Q: Which surface of the target, a ChrR-like cupin domain-containing protein from Colletotrichum, does this antibody Fv cover?

The target sequence is: MPLAPKVWIKLVKLSPETGSYTVIVRAEKGGVLPRHRHIESAEIYVIRGDGKHPQTGHFAQGDYVSERKGAVHDPLVFEDEVEMFMMSNGPSAFIDDEGRDLFLMDVPMLQHLADSTSEATCLCEDLNIS

The starting design is: VH: QVQLKESGPGLVAPSQSLSITCTVSGFSLRFVGDNWIRQPPGKGLEWLGMIREDGGTSYNSALKSRLSITKDNSKSQVFLKMNSLQTDDTARYYCARNYLPIFSEELKDYWGQGTLVTVSA VL: DIQMTQTTSSLSASLGDRVTISCRASHDVIVELNWYQQKPDGTLKLLIYYTTFLQSGVPSRFSGSGSGTDYSLTISNLEQEDVATYFCQQEYKTPYTFGGGTKLEIK

Folding the sequences together gives this model.
Amino acid sequence: MPLAPKVWIKLVKLSPETGSYTVIVRAEKGGVLPRHRHIESAEIYVIRGDGKHPQTGHFAQGDYVSERKGAVHDPLVFEDEVEMFMMSNGPSAFIDDEGRDLFLMDVPMLQHLADSTSEATCLCEDLNIS
Amino acid sequence: QVQLKESGPGLVAPSQSLSITCTVSGFSLRFVGDNWIRQPPGKGLEWLGMIREDGGTSYNSALKSRLSITKDNSKSQVFLKMNSLQTDDTARYYCARNYLPIFSEELKDYWGQGTLVTVSA
Amino acid sequence: DIQMTQTTSSLSASLGDRVTISCRASHDVIVELNWYQQKPDGTLKLLIYYTTFLQSGVPSRFSGSGSGTDYSLTISNLEQEDVATYFCQQEYKTPYTFGGGTKLEIK
């Protein structure tokens, strides 16, 4: 499902009980992930590709990135195709320059989007989405 | 489809207050914020402020003391209030959805048509 | 505040021409730059967001480019309906300021 311009997610797991979720993020060349804040911590593994993070520098296939609770990121422009596994321990927020929330990415929102599209298909079910 | 429509008083006397209502449809103010922009006749665009989905606001620093933006999510309405109007506040006033390309590849018509407000004695 | 400068206030071109409109920011806006079209009747329309992405329904003859402080809008195969004033706007930091506009006319 689309997340941002030329950036897509696949739902792997939704946990309504804890508010955590797991997604696979795929970005095409030229994709832009808007400014955001990790409300809770997140763990990220780079499945393939490489890129440049505004705050932490270059990342590449096989890298593991641990995002602290409250970490804030300027927009990330993907210069090449990238695929990442991300487990988030709670909501993420897309924010303005003052750090105010413009849009929440949380279990209720992801569940709503999954229910609104049949494209969250057999693959999501095989990955035990609940 | 996304639609925004401004409704305002048309004519206002100097020193009075302006109130404009933006009625939105095709999206929820619970998930997406709203901006206010104005354009004086024959001049450029001036960003006035915004209200976010959580109700937080930001204002143009030059106008901040005179502006108030509020909303009612259940009525799909955003309200602009501006105090102490002067004749140079004459402008077309627009509401526009915060541009946030999240969970969508296609986004249409983020601006209302605008409402003309004339400040005249 | 971030100042947005469009040094060309007026531009005249012929049907079928390729035109480029420039916009400069006083600070790096990290591709958070939009282009708006205002038709002579006052109608406003988003054309480009995040520097390069076309809004739905915008003809592919419009394209955007740039990074850092320097940005451009390009119109290829200029058509009569492209007669308008074009504004850039940054959304990196509030206030979300606009450029002064570039008025495009057909000879």

A: It covers a largely hydrophobic patch, including target Leu3, Pro5, Pro34, Phe94, Leu102 and Phe103, along with charged loops carrying Arg35, Asp96, Asp97, Glu98 and Arg100. The structures, and every verdict on whether binding rises, falls or holds, come from computation rather than measurement. Numbering is sequential along each chain.

Q: What does light-chain Y50V/Y92F do?

A: The predicted effect is negative, so the starting design remains the baseline. Light-chain Tyr50 rests against target Pro5, Val32 and Pro34, while Tyr92 contacts target Arg35 and makes a backbone hydrogen bond to it. The variant cannot be placed reliably, so its new contacts are unknown.

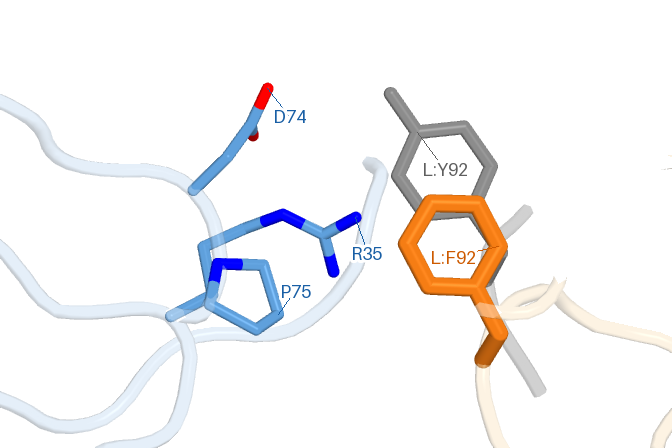
Light-chain Y92F is shown with target Arg35, Asp74 and Pro75, with the old side chain gray, the new one orange and target residues blue. Dashes in these pictures mark polar contacts in a single prediction; the text counts only contacts that most of the models share.

Q: And heavy-chain T57A?

A: It is expected to help, and becomes the baseline. Thr57, in CDR-H2, has no stable target contact, whereas Ala57 makes a backbone hydrogen bond to target Arg100. The smaller side chain may let the loop settle closer.

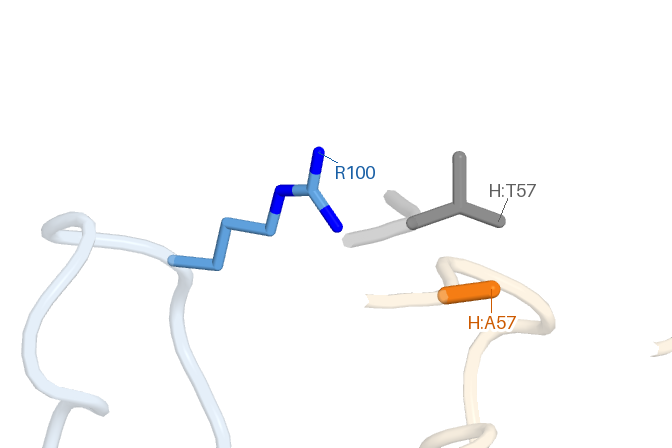
Heavy-chain T57A is shown with target Arg100.

Q: What about heavy-chain R52K/F103L with light-chain Y49Q?

A: Predicted binding is greatly reduced, and the variant is dropped. In the baseline, heavy-chain Phe103 of CDR-H3 nestles among hydrophobic target residues including Leu3, Phe103, Met105 and Leu113. Heavy-chain Arg52 forms a salt bridge with target Asp96, and light-chain Tyr49 grazes target Pro5. Leucine may underfill the hydrophobic site, but without a dependable structure the blame is unassigned.

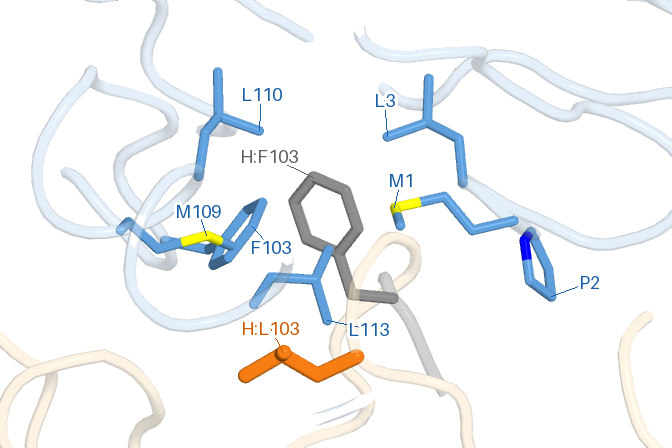
Heavy-chain F103L appears among target residues including Leu3, Phe103, Met109 and Leu113.

Q: How does heavy-chain L100F/P101I with light-chain I30H fare?

A: It underperforms badly in silico and is discarded. Beforehand, heavy-chain Leu100 meets target Leu102, heavy-chain Pro101 meets target Pro5, and light-chain Ile30 meets target Pro75. No trustworthy arrangement emerges afterward. Losing proline might loosen CDR-H3, though that mutation is not tested alone.

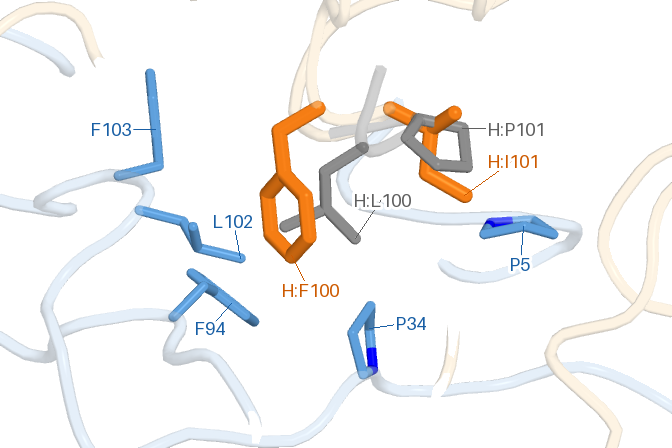
Heavy-chain L100F/P101I is shown with target Pro5, Pro34, Phe94, Leu102 and Phe103.

Q: And heavy-chain V32P/R52Y/K108D?

A: This is predicted to be advantageous, and all three carry forward. Tyr52 replaces the salt bridge to target Asp96 with a hydrogen bond and still lies against target Arg100 and Leu102. Removing a positive charge beside Arg100 plausibly helps. Heavy-chain positions 32 and 108 make no lasting contact before or after, but could contribute indirectly.

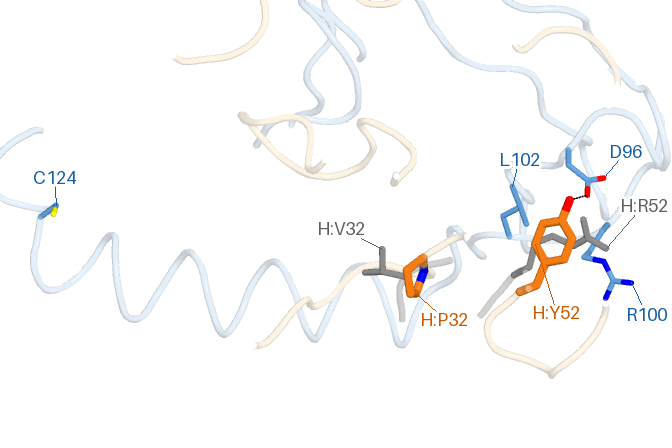
Heavy-chain R52Y/V32P is shown with target Asp96, Arg100, Leu102 and Cys124.

Q: What happens with heavy-chain G33L and light-chain Y92N?

A: Predicted binding is improved, giving a new baseline. Heavy-chain Leu33 in CDR-H1 gains a faint contact with target Leu102, while heavy-chain Leu100 loses its own. Light-chain Asn92 gives up tyrosine's hydrogen bonds to target Arg35 and Asp74, and only brushes Arg35 and Asp97. These contacts do not explain the gain.

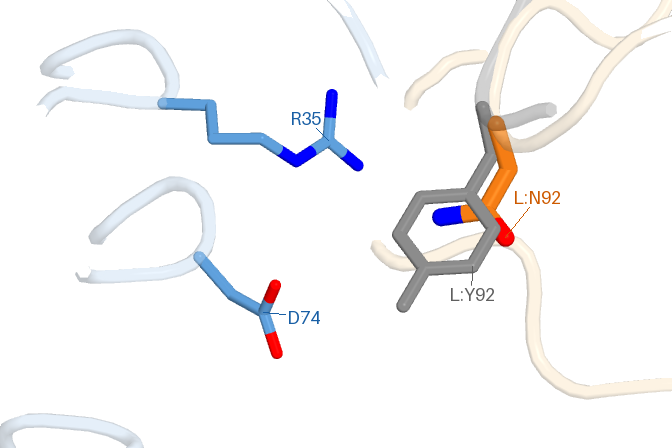
Light-chain Y92N appears with target Arg35 and Asp74.

Q: What about heavy-chain F31M with light-chain N92D?

A: The pair is expected to hurt and is not kept. Light-chain Asp92 gains a salt bridge with target Arg35. However, heavy-chain Phe31 lies against target Phe103, which Met31 only skims, and heavy-chain Leu100 also loses contact with that ring. Other hydrophobic contacts come and go, so the cause is unclear, but a new salt bridge evidently guarantees nothing.

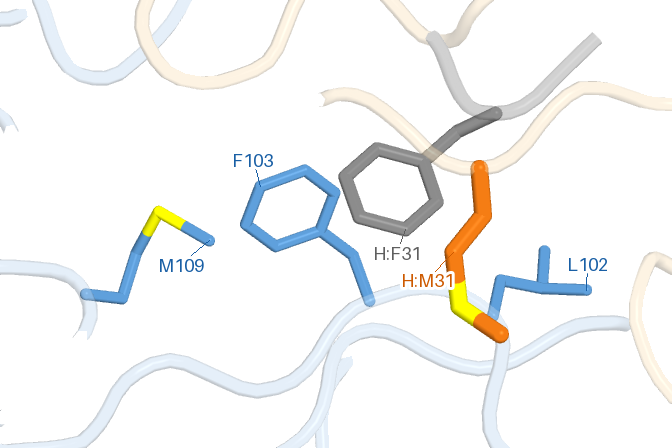
Heavy-chain F31M is shown with target Leu102, Phe103 and Met109.

Q: And heavy-chain F31Y with light-chain F53L?

A: Predicted binding is essentially unchanged, and the baseline stays. Heavy-chain Tyr31 keeps the ring contact with target Phe103, and light-chain Leu53 in CDR-L2 still covers target Pro5, Lys6 and Val32. Both seem adequate substitutes, although light-chain Ile30 and Tyr50 lose touch with target Pro75 and Pro5, respectively.

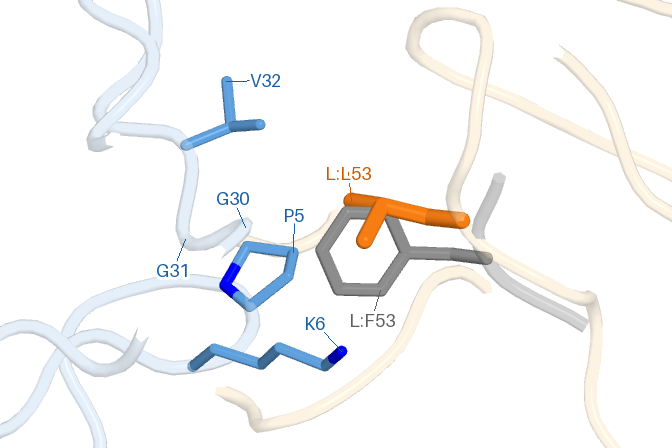
Light-chain F53L appears with target residues including Pro5, Lys6 and Val32.

Q: How about heavy-chain I102R with light-chain Y50L/F53L/K93R?

A: It is predicted to be damaging and is set aside. Heavy-chain Ile102 sits against target Phe94 and Phe103, whereas Arg102 only grazes target Pro5. The backbone hydrogen bond between heavy-chain Phe103 and target Leu3 also disappears. Both light-chain leucines miss target Val32, and light-chain Arg93 brings positive charge near target Arg35. Poorer hydrophobic coverage and repulsion may both contribute.

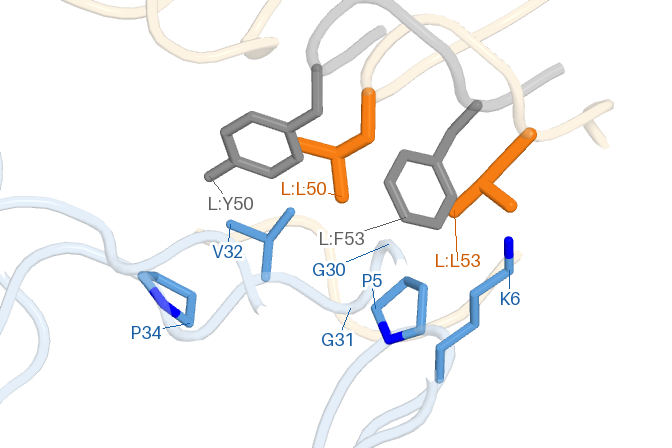
Light-chain Y50L/F53L is shown with target residues including Pro5, Lys6, Val32 and Pro34.

Q: What does heavy-chain G56D/A57D/E105L do?

A: It underperforms in silico, so the baseline holds. Neither aspartate forms a salt bridge with target Arg100: position 56 still only brushes it, and position 57 loses its light contact. In CDR-H3, Glu105 lies against target Pro2 and Trp8, but Leu105 retains only Pro2. Either loss might matter.

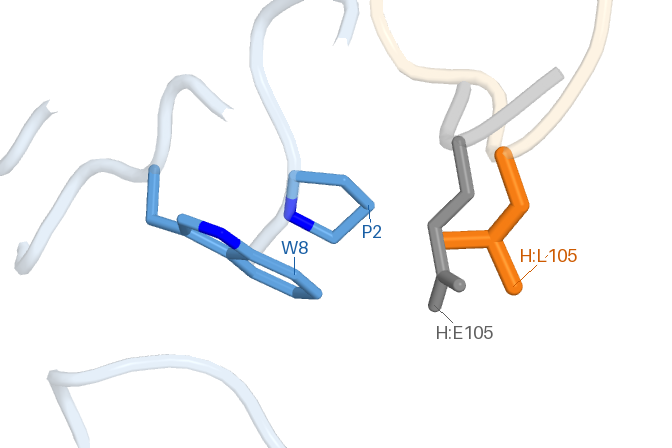
Heavy-chain E105L appears with target Pro2 and Trp8.

Q: And heavy-chain M50T/G56S with light-chain F53D/K93L?

A: The predicted effect is strongly negative, and nothing is kept. Three of the original residues touch the target's charged loop only lightly, while light-chain Phe53 covers target Pro5, Lys6 and Val32. Aspartate probably suits that largely nonpolar spot poorly, but the modelled complex is too uncertain to confirm it.

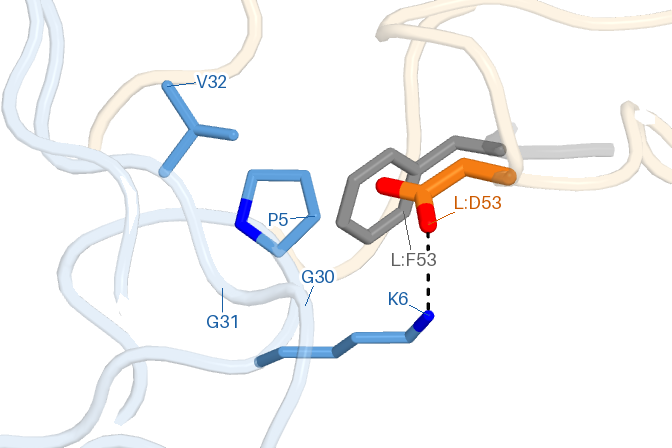
Light-chain F53D is shown with target residues including Pro5, Lys6 and Val32.

Q: What about heavy-chain L100F with light-chain T94S?

A: The pair is predicted to be tolerated, without displacing the baseline. Heavy-chain position 100 trades target Phe103 for Pro34, Phe94 and Leu102. Light-chain Ser94 keeps the backbone hydrogen bond to target Asp97 but loses threonine's bond to target Glu98. This suggests L100F alone does not explain the earlier large drop, though the baseline differs.

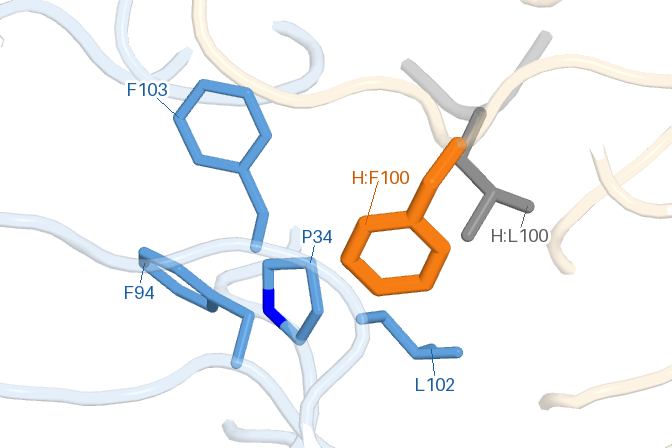
Heavy-chain L100F appears with target Pro34, Phe94, Leu102 and Phe103.

Q: And heavy-chain S104Y?

A: Its predicted effect is neutral, and it is not adopted. Ser104 skims target residues Pro2 through Pro5, while Tyr104 skims only Pro2. The larger ring apparently finds nothing to fill.

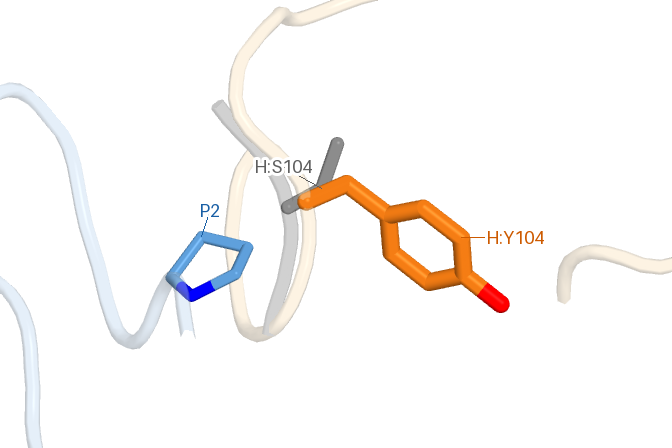
Heavy-chain S104Y is shown with target Pro2.

Q: How does heavy-chain G56R with light-chain T94V fare?

A: It roughly matches the baseline in silico and is not carried forward. Where glycine only brushes target Arg100, heavy-chain Arg56 lies along it and hydrogen-bonds to the backbone of target Asp101. Repulsion between the arginines may offset those gains. Light-chain Val94 keeps the backbone bond to target Asp97 and touches Glu98 without a hydrogen bond, so the hydroxyl again looks dispensable.

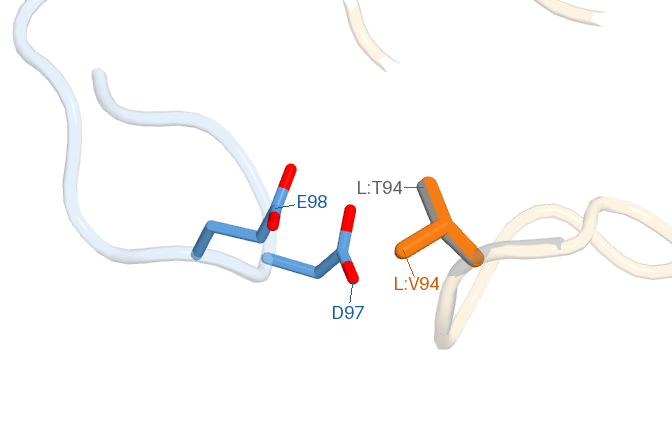
Light-chain T94V appears with target Asp97 and Glu98.

Q: What happens with heavy-chain F31N/N98R and light-chain T51A?

A: The predicted effect is positive, and this becomes the baseline. Heavy-chain position 31 loses its contact with target Phe103, and the other two positions have no persistent contact before or after. The contacts leave the improvement unexplained.

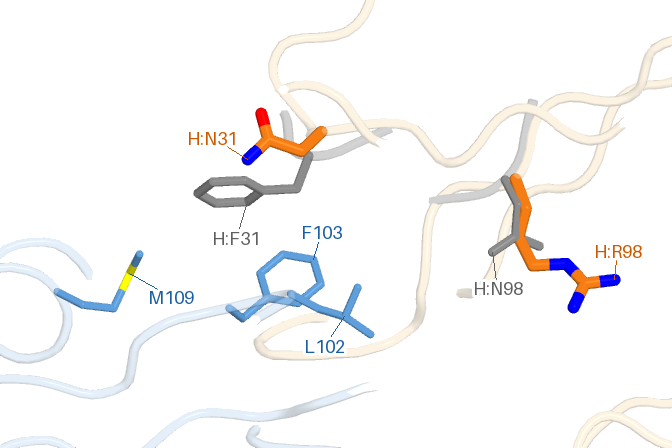
Heavy-chain F31N/N98R is shown with target Leu102, Phe103 and Met109.

Q: What about the reversal, light-chain A51T?

A: Predicted binding is about the same, so Ala51 stays. Neither residue engages the target. This points to heavy-chain F31N, N98R or both as the source of the preceding gain.

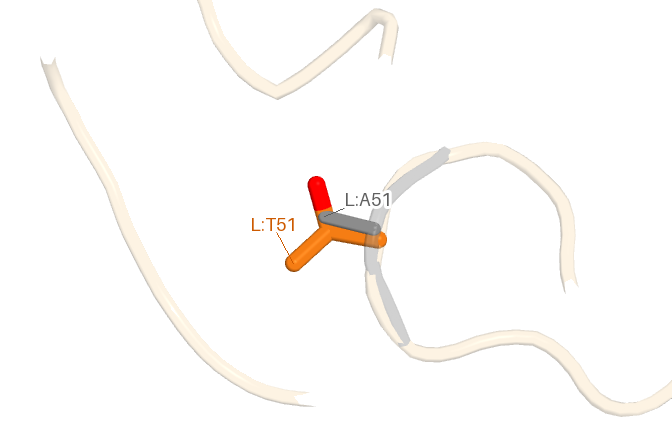
Light-chain A51T is shown with no target residue near enough to draw.

Q: And heavy-chain S58K/Y99T/D109Y with light-chain V29I?

A: It outperforms the baseline in silico, and all four are kept. Heavy-chain Ser58 hydrogen-bonds to target Glu98, whereas Lys58 forms salt bridges with target Asp96 and Asp97, a natural match for this acidic loop. The other mutated positions make no stable contact. Elsewhere, heavy-chain Asn31 now hydrogen-bonds to the backbone of target Leu102 and touches target Phe103, and heavy-chain Leu100 regains target Leu102. Lys58 is a plausible contributor, but is not isolated.

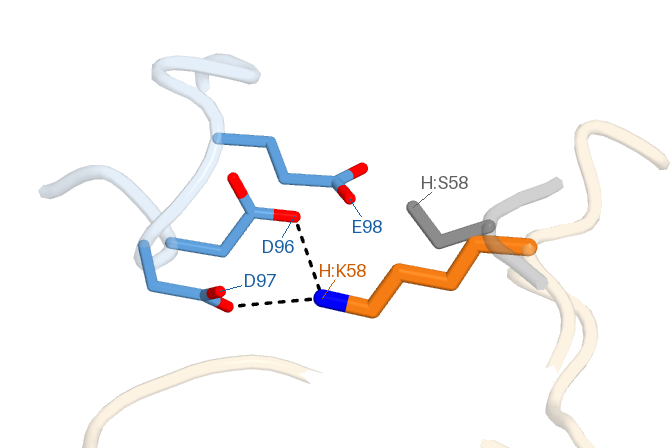
Heavy-chain S58K appears with target Asp96, Asp97 and Glu98.

Q: Which design comes out best overall?

A: That last variant, whose predicted binding is far better than the starting design's, with a confidently modelled interface. It carries heavy-chain F31N/V32P/G33L/R52Y/T57A/S58K/N98R/Y99T/K108D/D109Y and light-chain V29I/T51A/Y92N.

Its sequence is: VH: QVQLKESGPGLVAPSQSLSITCTVSGFSLRNPLDNWIRQPPGKGLEWLGMIYEDGGAKYNSALKSRLSITKDNSKSQVFLKMNSLQTDDTARYYCARRTLPIFSEELDYYWGQGTLVTVSA VL: DIQMTQTTSSLSASLGDRVTISCRASHDIIVELNWYQQKPDGTLKLLIYYATFLQSGVPSRFSGSGSGTDYSLTISNLEQEDVATYFCQQENKTPYTFGGGTKLEIK

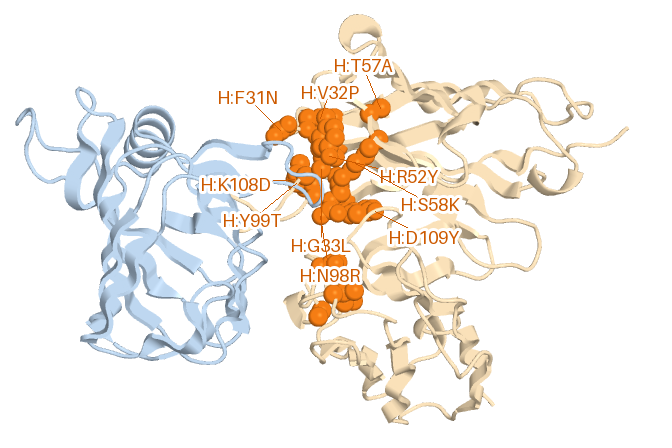
The final complex has the target in pale blue and the binder in pale orange, with side chains that differ from the start as orange spheres.

Q: So what does this target want from a binder?

A: The predictions favor a hydrophobic CDR-H3, with heavy-chain Leu100, Pro101, Ile102 and Phe103 covering the nonpolar patch, and the last of these pairing its backbone with target Leu3. Heavy-chain position 100 also accepts phenylalanine.

At the target loop from Asp96 to Arg100, they favor complementary polar groups: heavy-chain Tyr52 and Lys58 toward the aspartates, and heavy-chain Asp54 toward Arg100. A small alanine at heavy-chain 57 is the only gain traced to a single mutation.

On the light chain, the favored design keeps aromatic Tyr50 and a hydrophobic residue at 53 over target Pro5 and Val32, Glu32 paired with target Arg35, and a backbone bond from position 94 to target Asp97.

The mutations to avoid, each seen only in combination, put charge at heavy-chain 102 or light-chain 53, put aspartates at heavy-chain 56 and 57, shrink heavy-chain Phe103 or light-chain Tyr50, or replace heavy-chain Pro101.